# Reading a predicted minibinder interface on a DUF6673 domain protein

The surface in question is a groove between helices on the DUF6673 domain-containing protein from Cellulosilyticum. Greasy side chains line its middle, and charged ones, both acidic and basic, sit around them. The binder is a 66-residue minibinder that lays its own helices across this groove. Every structure and every shift in binding described here was computed, and none was checked by experiment.

Target sequence: MIKVNDVELNFDVMDAVQLENYEAALLKVKNTNPAKGLSASGRIKEQCNVVKTFFDEACGAGTAEALFGDSYNYRTHYEAFESFINMISEETKKEQKAMDERVAKYTLNRAQRRAK

Starting binder sequence: MSLAERILEEAERYLDERYPEAAEDVRELRELAEDLGENPEIPESEKASIVAQRYALIILNTLAKL

The predicted pose of the binder on its target:
Amino acid sequence: MIKVNDVELNFDVMDAVQLENYEAALLKVKNTNPAKGLSASGRIKEQCNVVKTFFDEACGAGTAEALFGDSYNYRTHYEAFESFINMISEETKKEQKAMDERVAKYTLNRAQRRAK
Amino acid sequence: MSLAERILEEAERYLDERYPEAAEDVRELRELAEDLGENPEIPESEKASIVAQRYALIILNTLAKL
């Protein structure tokens, strides 16, 4: 379970559809080209909208509204994005450890059978 | 071709094309799938589940480095 700013997000690192959505949403953020000619406030709105779109695409419609409401505060959006990415990284590490243990059990049993 | 082998081949094509930096992880995934395939006591659905989950973890770890 992933929680950002006391909002429980609908995301599971092991769900195939959610993983596809996350991958696509993250690459979109990475590949976004900044618009030219924006005022300082316009730049902040642009960056906040990138984050809002990311959360709605990765976690489902309504996610950005739950996290931010109508706010366009750069700090809250940036911190929420970084917190989410870090939590996914930590969940990934936990799942890798669990998978390594699951696999080790099966490969050990096979090796024992062959030795006989 | 088993479901686990189909998942492995898809993973290899996708990761090799999109994430060449994951090449060692892809090689390890293939070795895992082969080791699982040699164990008849593991249900085929379990073999496929393990390969699919490891494939997802490779993507997640690769994305964490972006």
């Amino acid at each position: 379970m992933i929680k950002v700013n006391d909002v429980e997000l609908n995301f599971d690192v092991m769900d195939a559809v959610q993983l596809e959505n996350y991958e696509a949403a993250l690459l979109k953020v990475k590949n976004t080209n900044p618009a030219k000619g924006l005022s300082a406030s316009g730049r902040i709105k642009e960056q906040c909208n990138v984050v809002k779109t990311f959360f709605d695409e990765a976690c489902g419609a309504g996610t950005a509204e739950a996290l931010f409401g109508d706010s366009y505060n750069y700090r809250t959006h940036y911190e929420a994005f970084e917190s989410f990415i870090n939590m996914i990284s930590e969940e990934t590490k936990k799942e890798q450890k669990a998978m390594d243990e699951r696999v080790a059990k099966y490969t050990l049993n096979r090796a024992q059978r062959r030795a006989k | 071709m088993s479901l686990a082998e189909r998942i492995l081949e898809e993973a290899e094509r996708y990761l090799d094309e999109r994430y060449p930096e994951a090449a060692e992880d892809v090689r390890e995934l293939r070795e895992l799938a082969e080791d699982l395939g040699e164990n008849p006591e593991i249900p085929e659905s379990e073999k496929a589940s393990i390969v699919a989950q490891r494939y997802a973890l490779i993507i997640l770890n690769t994305l964490a480095k972006l």

In the starting model, the binder's third helix did most of the work. I50, Q53, L57, L60 and L63 ran along the target's M99, M14, T92, L19 and Y22. Near one end, the binder's Y14 and Y19 met the target's E23. Near the other, E46 and S49 met R102, and I42 lay against Y106. Further out, D35 and E41 faced the target's R110 and R113.

Each design below changed one or more binder residues in the parent, meaning the best design up to that point. An edited design became the new parent only if its predicted binding was better.

## 1. L32E

This replacement was on the binder's second helix, where L32 made only marginal contact with the target's V103. It exchanged a greasy side chain for an acidic one.

Predicted binding was improved, and L32E became the parent. In the model, E32 lay more fully against V103, and the unchanged R54 now also touched M99. An acid is not an obvious partner for valine, so these contacts explain the gain only in part.

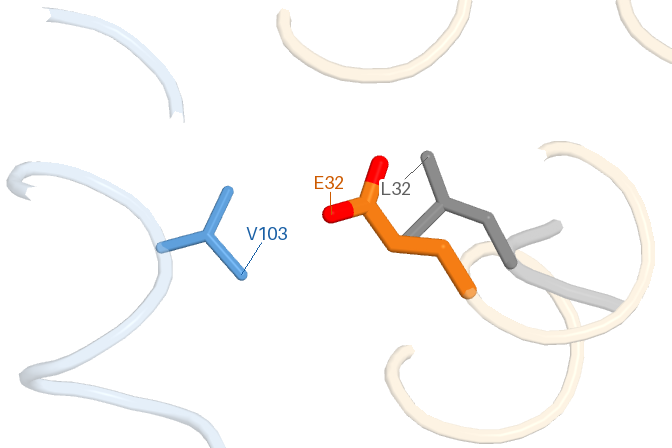
Close-up of L32E beside the target's V103, with the old side chain in gray, the new one in orange and the target in blue. These views use one predicted model apiece and draw its polar contacts as dashes; the description keeps to bonds found in a majority of the models.

## 2. E31Q, I50M, Q53K and L57F

Three of these replacements were on the third helix. I50 packed against M99, V103 and Y106. Q53 touched M14 and M99 and hydrogen-bonded to R102, while L57 sat on M14, E95 and Q96. E31, on helix 2, had no lasting contact with the target.

The calculation strongly disfavored the combination, and the parent stayed. The binder could not be placed dependably, so no new contacts can be read. One possible factor is Q53K, which brought a positive charge toward the target's R102, but the four changes cannot be separated.

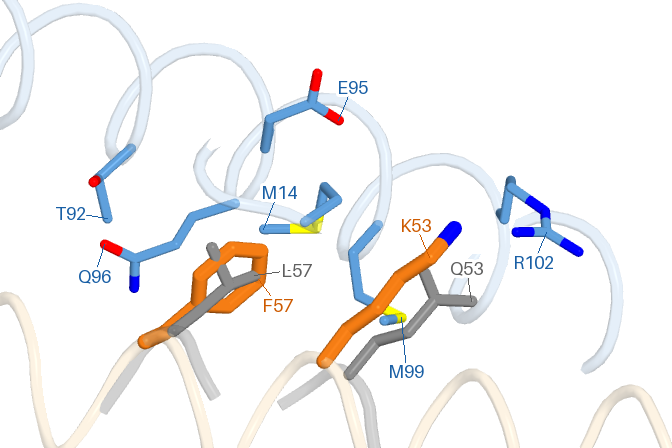
Close-up of L57F and Q53K, with the target's M14, T92, E95, Q96, M99 and R102.

## 3. Y19W, E46D, S49R and I50R

Y19, in a loop, packed against E23 and hydrogen-bonded to it. E46 formed a salt bridge with R102 and a hydrogen bond to Y106, S49 hydrogen-bonded to R102, and I50 filled the greasy patch made by M99, V103 and Y106.

Predicted binding was greatly reduced, so the parent was kept. Here too the model gave no trustworthy placement. Two new arginines close to the target's R102 would be expected to repel it, and one of them also replaced a greasy residue. How much each change cost is unknown.

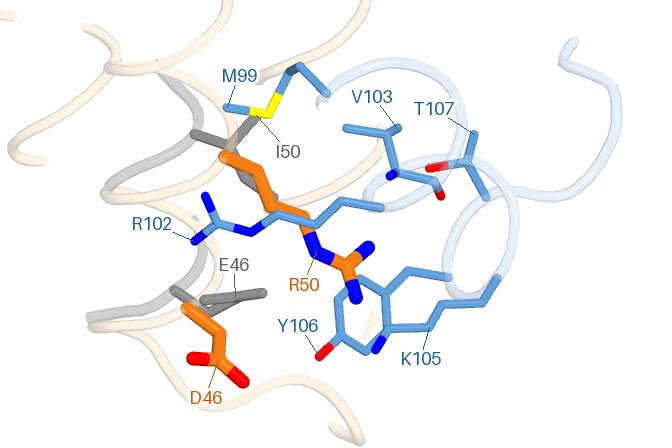
Close-up of I50R and E46D, laid onto the earlier design's pose, near the target's M99, R102, V103, K105, Y106 and T107.

## 4. E34D, D35E, Q53R and L60A

E34 had no steady partner on the target, and D35 only grazed R110 and R113. Q53 packed on M14 and M99 and hydrogen-bonded to R102. L60 was buried among V13, L19, Y22 and T92.

Predicted binding was reduced, clearly but not drastically, and the parent carried on. E35 actually gained contacts, with a salt bridge to R110 and packing on T107. Elsewhere, A60 kept only T92, R53 sat near the like-charged R102, and S49 lost its hydrogen bond to R102. The smaller side chain at 60 and the repulsion at 53 are both plausible causes, and the design cannot tell them apart.

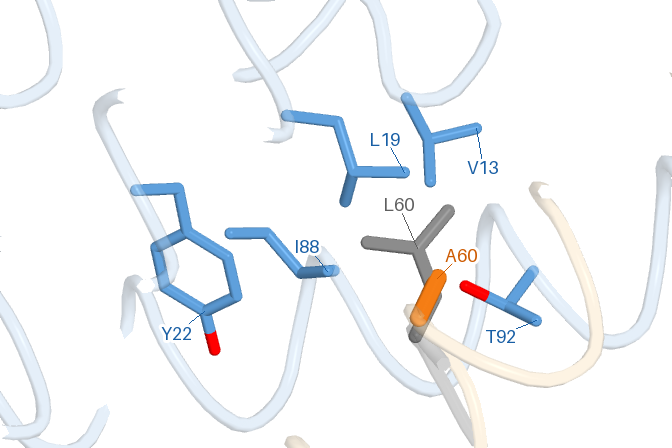
Close-up of L60A, with the target's V13, L19, Y22, I88 and T92.

## 5. Y19K and E31Q

Y19 was again packed on E23 and hydrogen-bonded to it, while E31 had no steady contact. The new lysine carried a charge opposite to that of E23.

The pair was heavily disfavored by the calculation, leaving the parent in place. No reliable pose came out, so it is unknown whether K19 ever met E23. Perhaps opposite charge alone could not make up for the lost aromatic ring, though E31Q was changed at the same time.

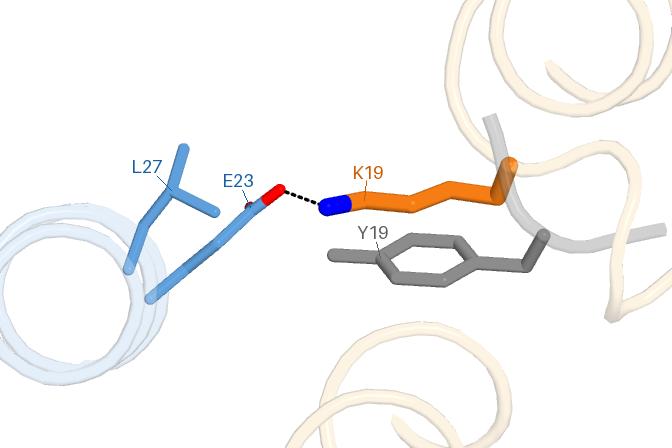
Close-up of Y19K, with the target's E23 and L27.

## 6. I59T

This was a single replacement on the third helix. I59 only skimmed the target's L19 and E23, and threonine is smaller and more polar.

Predicted binding fell by a large margin, and the parent was retained. T59 still grazed E23 but no longer reached L19. So small a change in contact does not account for so large a drop. I59 may matter more for packing inside the binder, but that is a guess.

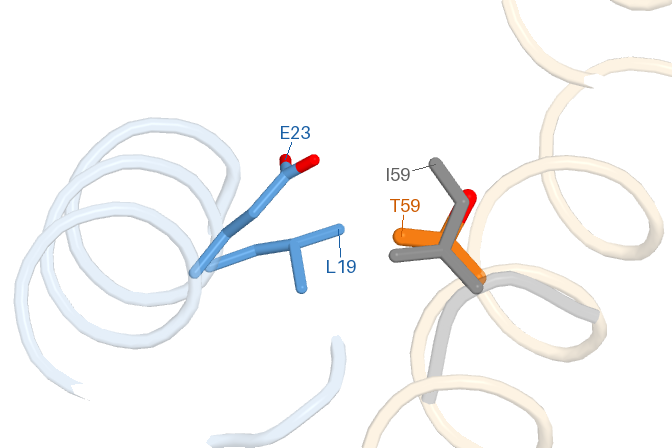
Close-up of I59T, with the target's L19 and E23.

## 7. Y19V and L66V

Y19 packed on E23 and hydrogen-bonded to it. L66, at the binder's last position, lay against K30.

The calculation came out far against this design, and the parent was unchanged. The pose was too uncertain to give contacts. Valine cannot form the side-chain hydrogen bond that tyrosine made to E23, which may have contributed, but the effect of L66V is mixed in.

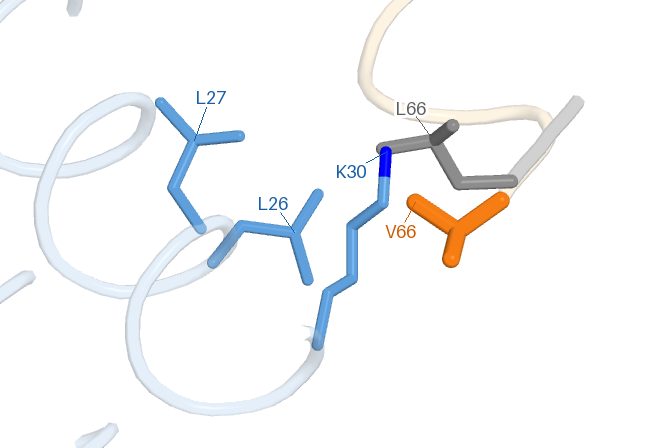
Close-up of L66V, with the target's L26, L27 and K30.

## 8. D35S, A56Q, L57F and L63E

D35 brushed R110 and R113, and A56 brushed L19. L57 packed on M14, E95 and Q96, and L63 on Y22, E23 and L26.

Predicted binding was much reduced, so the parent remained. The model again failed to settle on a pose. L63E put an acid where the target offers both greasy surface and the acidic E23, a poor match on charge and polarity. The other three changes may have hurt as well.

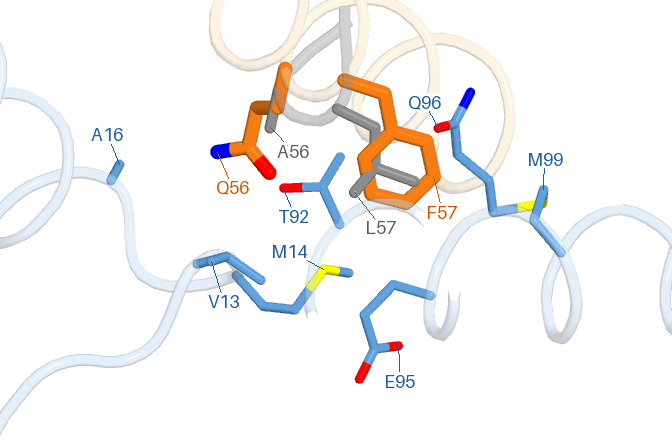
Close-up of L57F and A56Q, with the target's V13, M14, A16, T92, E95, Q96 and M99.

## 9. D35L and I50F

D35 sat lightly against R110 and R113, and I50 packed on M99, V103 and Y106. Both replacements were greasy, and phenylalanine was the bulkier.

This design was strongly disfavored, and the parent held its place. This time the contacts could be read. L35 packed on T107, and F50 touched M99, R102 and Y106 but not V103. The unchanged E46 and S49 both lost their bonds to R102. The larger ring at 50 may have disturbed these neighbors, although D35L cannot be ruled out.

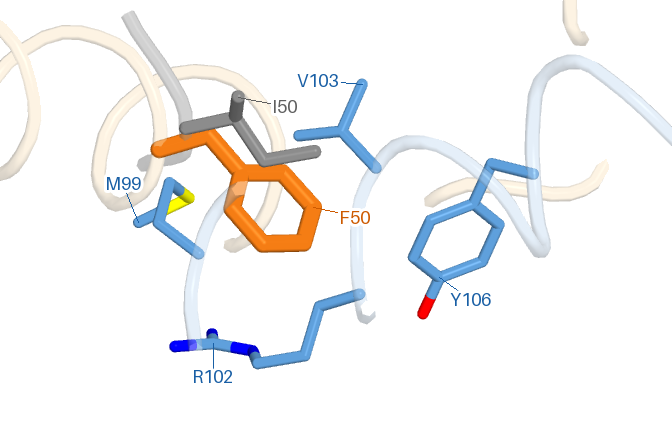
Close-up of I50F, with the target's M99, R102, V103 and Y106.

## 10. Y19P and I42A

Y19 held its usual place on E23, with packing and a hydrogen bond. I42, in the loop before helix 3, packed on Y106.

Predicted binding dropped sharply, and the parent stayed as it was. There was no dependable pose to examine. Both side chains became smaller, and proline also restricts the backbone, so lost contact at either site could be to blame.

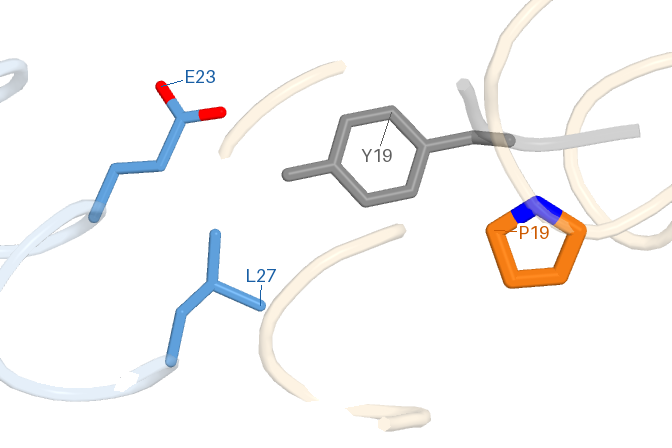
Close-up of Y19P, with the target's E23 and L27.

## 11. D35E and R54Q

D35 made slight contact with R110 and R113. R54, on helix 3, packed on M99 and formed a salt bridge with D100. One replacement lengthened an acid, and the other removed a positive charge.

The pair was favored by the calculation and became the new parent. E35 packed on T107 and hydrogen-bonded to the backbone of L108. Q54 gave up the salt bridge but hydrogen-bonded to Q96 and still touched M99. Among unchanged residues, E31 now paired with R113, L57 reached M99, and N61 hydrogen-bonded to Q96. The longer acid probably reached further, but the gain belongs to the pair.

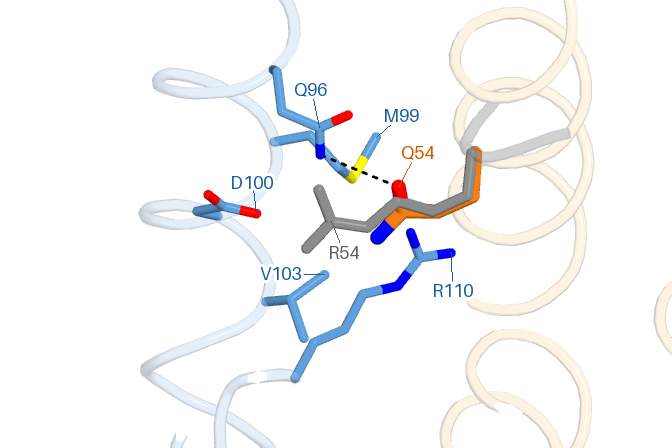
Close-up of R54Q, with the target's Q96, M99, D100, V103 and R110.

## 12. L60I

L60 packed on V13, L19, Y22 and T92. Isoleucine has the same number of atoms but branches closer to the backbone.

Predicted binding was reduced by a large amount, and the parent was kept. I60 still met V13, L19 and T92 but lost Y22. Since this was the only change, the loss can be assigned to it, and the likely reason is shape rather than greasiness.

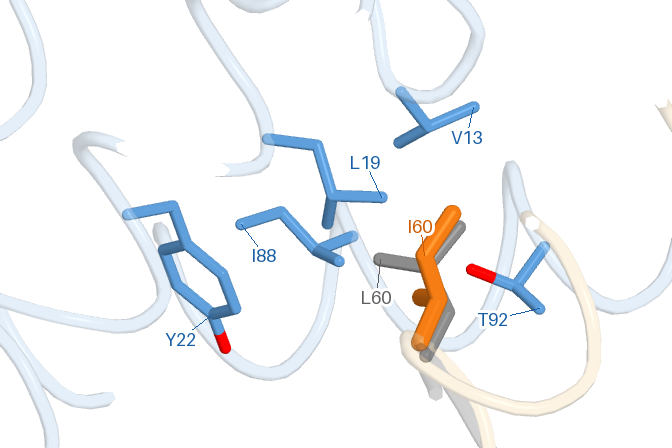
Close-up of L60I, with the target's V13, L19, Y22, I88 and T92.

## 13. R18Q and I50V

R18, on the first helix, formed a salt bridge with E23. I50 packed on M99, R102, V103 and Y106. Glutamine removed a charge, and valine is slightly smaller than isoleucine.

The calculation came down heavily against the pair, and the parent was not replaced. No pose was firm enough to describe. The lost charge pairing with E23 and the trimmed side chain at 50 are both possible reasons.

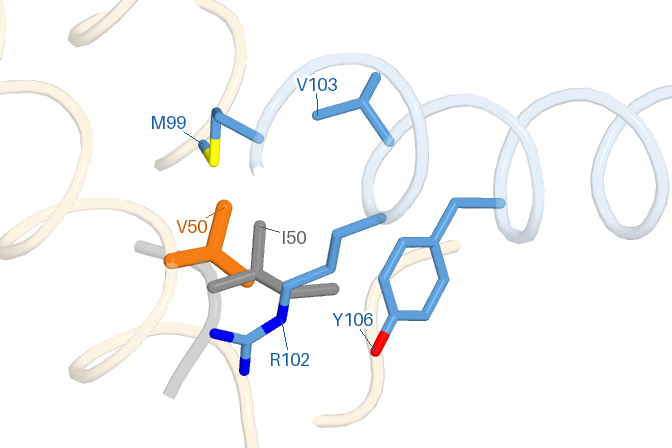
Close-up of I50V, with the target's M99, R102, V103 and Y106.

## 14. E31R, E32L, I42V and N61R

E31 paired with R113, and E32 packed on V103. I42 lay on Y106, and N61 hydrogen-bonded to Q96. E32L restored the leucine of the starting binder.

Predicted binding was improved, and this design became the parent. R31 had no steady contact, L32 still packed on V103, V42 still packed on Y106, and R61 kept the bond to Q96. N39, itself unchanged, gained a hydrogen bond to the backbone of Y106, while Q54 no longer packed on M99. The contacts do not show which replacement helped. They do suggest that the salt bridge from E31 was dispensable here.

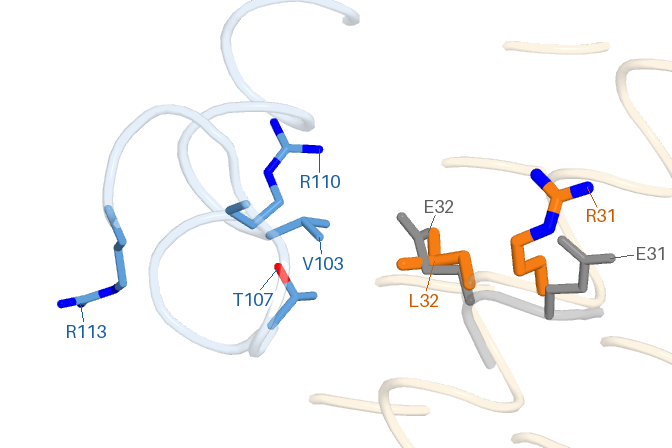
Close-up of E32L and E31R, with the target's V103, T107, R110 and R113.

## 15. L57Q

L57 now packed on E95, Q96 and M99. Glutamine is similar in length but polar.

This single replacement was strongly disfavored, so the parent stood. Q57 still lay against E95 and Q96 but lost M99. A polar group probably suits this partly greasy spot poorly, even with polar target residues alongside.

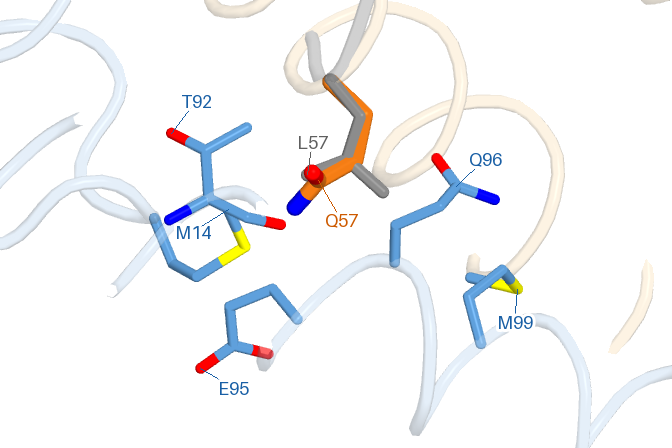
Close-up of L57Q, with the target's M14, T92, E95, Q96 and M99.

## 16. R18N, L36Q, S49Y and I50W

R18 made light contact with E23 and L27, and L36 packed on Y106. S49 hydrogen-bonded to R102, and I50 packed on M99, R102, V103 and Y106.

Predicted binding was far lower, and the parent was left alone. The placement could not be trusted. Two large aromatic side chains replaced smaller ones in an already occupied region, so crowding is a fair suspicion, but four changes were made together.

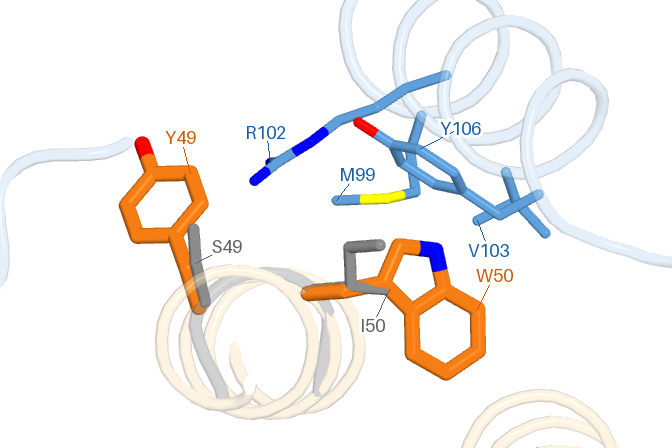
Close-up of I50W and S49Y, laid onto the earlier design's pose, near the target's M99, R102, V103 and Y106.

## 17. L60M

L60 packed on V13, L19, Y22 and T92. Methionine is also greasy, but longer and unbranched.

Predicted binding was essentially unchanged, and the parent was kept. M60 held all four contacts and added F11. A flexible, greasy side chain seems able to fill the same space, though the extra contact brought no visible benefit.

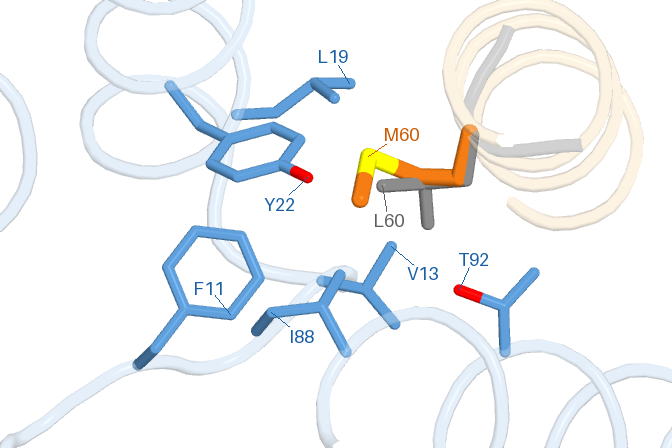
Close-up of L60M, with the target's F11, V13, L19, Y22, I88 and T92.

## 18. Y19L, S49E, L57Q and R61Q

Y19 met E23, S49 hydrogen-bonded to R102, L57 packed on E95, Q96 and M99, and R61 hydrogen-bonded to Q96.

The combination was disfavored by a wide margin, leaving the parent in force. No usable pose resulted. L57Q had been costly on its own, so it probably contributed here. The effects of the other three remain unknown, including S49E, which offered R102 an opposite charge.

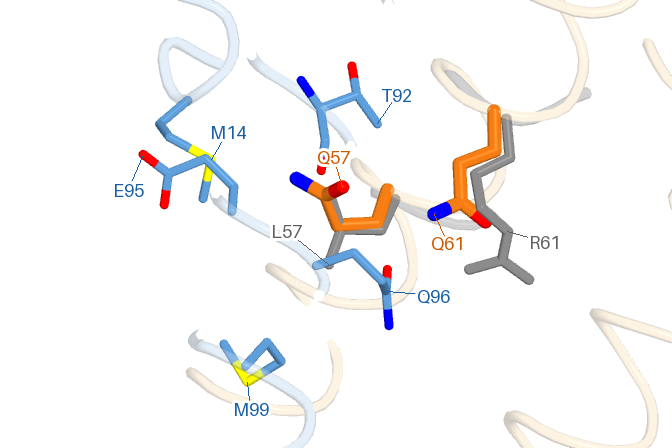
Close-up of L57Q and R61Q, with the target's M14, T92, E95, Q96 and M99.

## 19. Q54F

Q54 hydrogen-bonded to Q96. Phenylalanine is large, aromatic and unable to form that side-chain bond.

Predicted binding was reduced, plainly though not severely, and the parent survived. F54 only grazed M99. The lost hydrogen bond to Q96, without much packing in return, is the likeliest reason.

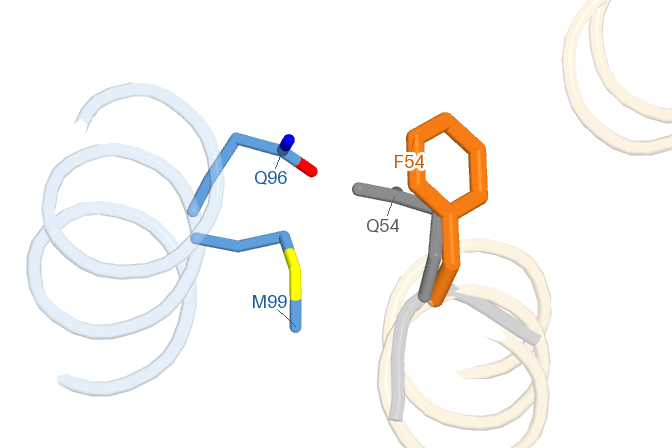
Close-up of Q54F, with the target's Q96 and M99.

## The best design and what this target seems to want

The best design was the one from number 14. It differed from the starting binder by E31R, D35E, I42V, R54Q and N61R, and its predicted binding was far better than the start's.

Final binder sequence: MSLAERILEEAERYLDERYPEAAEDVRELRRLAEELGENPEVPESEKASIVAQQYALIILRTLAKL

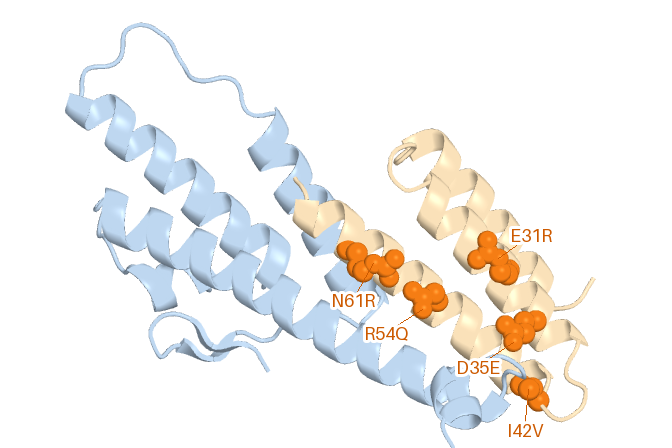
The whole final complex, with the target in pale blue, the binder in pale orange and the side chains that differ from the start shown as orange spheres.

The predictions favor a greasy ridge on the binder's third helix. Position 60 has the clearest evidence: leucine and methionine scored alike beside V13, L19, Y22 and T92, while isoleucine alone was much worse. Leucine is also preferred at 57, where glutamine alone was costly. Phenylalanine there appeared only in failing combinations. I59 is best left alone, even though it hardly touches the target.

At position 50, next to M99, V103 and Y106, every substitute came in a losing combination, whether smaller, larger or charged. Isoleucine is therefore the safest choice, not a proven optimum. The same caution applies to Y19 beside E23, where five different replacements all appeared in designs that fared far worse.

Around R102, the final model uses E46, S49 and Q53. The predictions give no support for adding positive charge there, though lysine and arginine were never tested alone. Position 54 seems to suit a polar side chain that can reach Q96, and phenylalanine was worse. At 35, glutamate can reach T107 and nearby groups, but it appeared in both a better and a worse combination.

The edge at 31 and 32 looks more tolerant. Glutamate at 32 helped on its own, yet leucine returned there in a later improved combination. For this target, the predictions favor keeping the greasy core well shaped, matching its polar rim, and testing changes at core positions one at a time.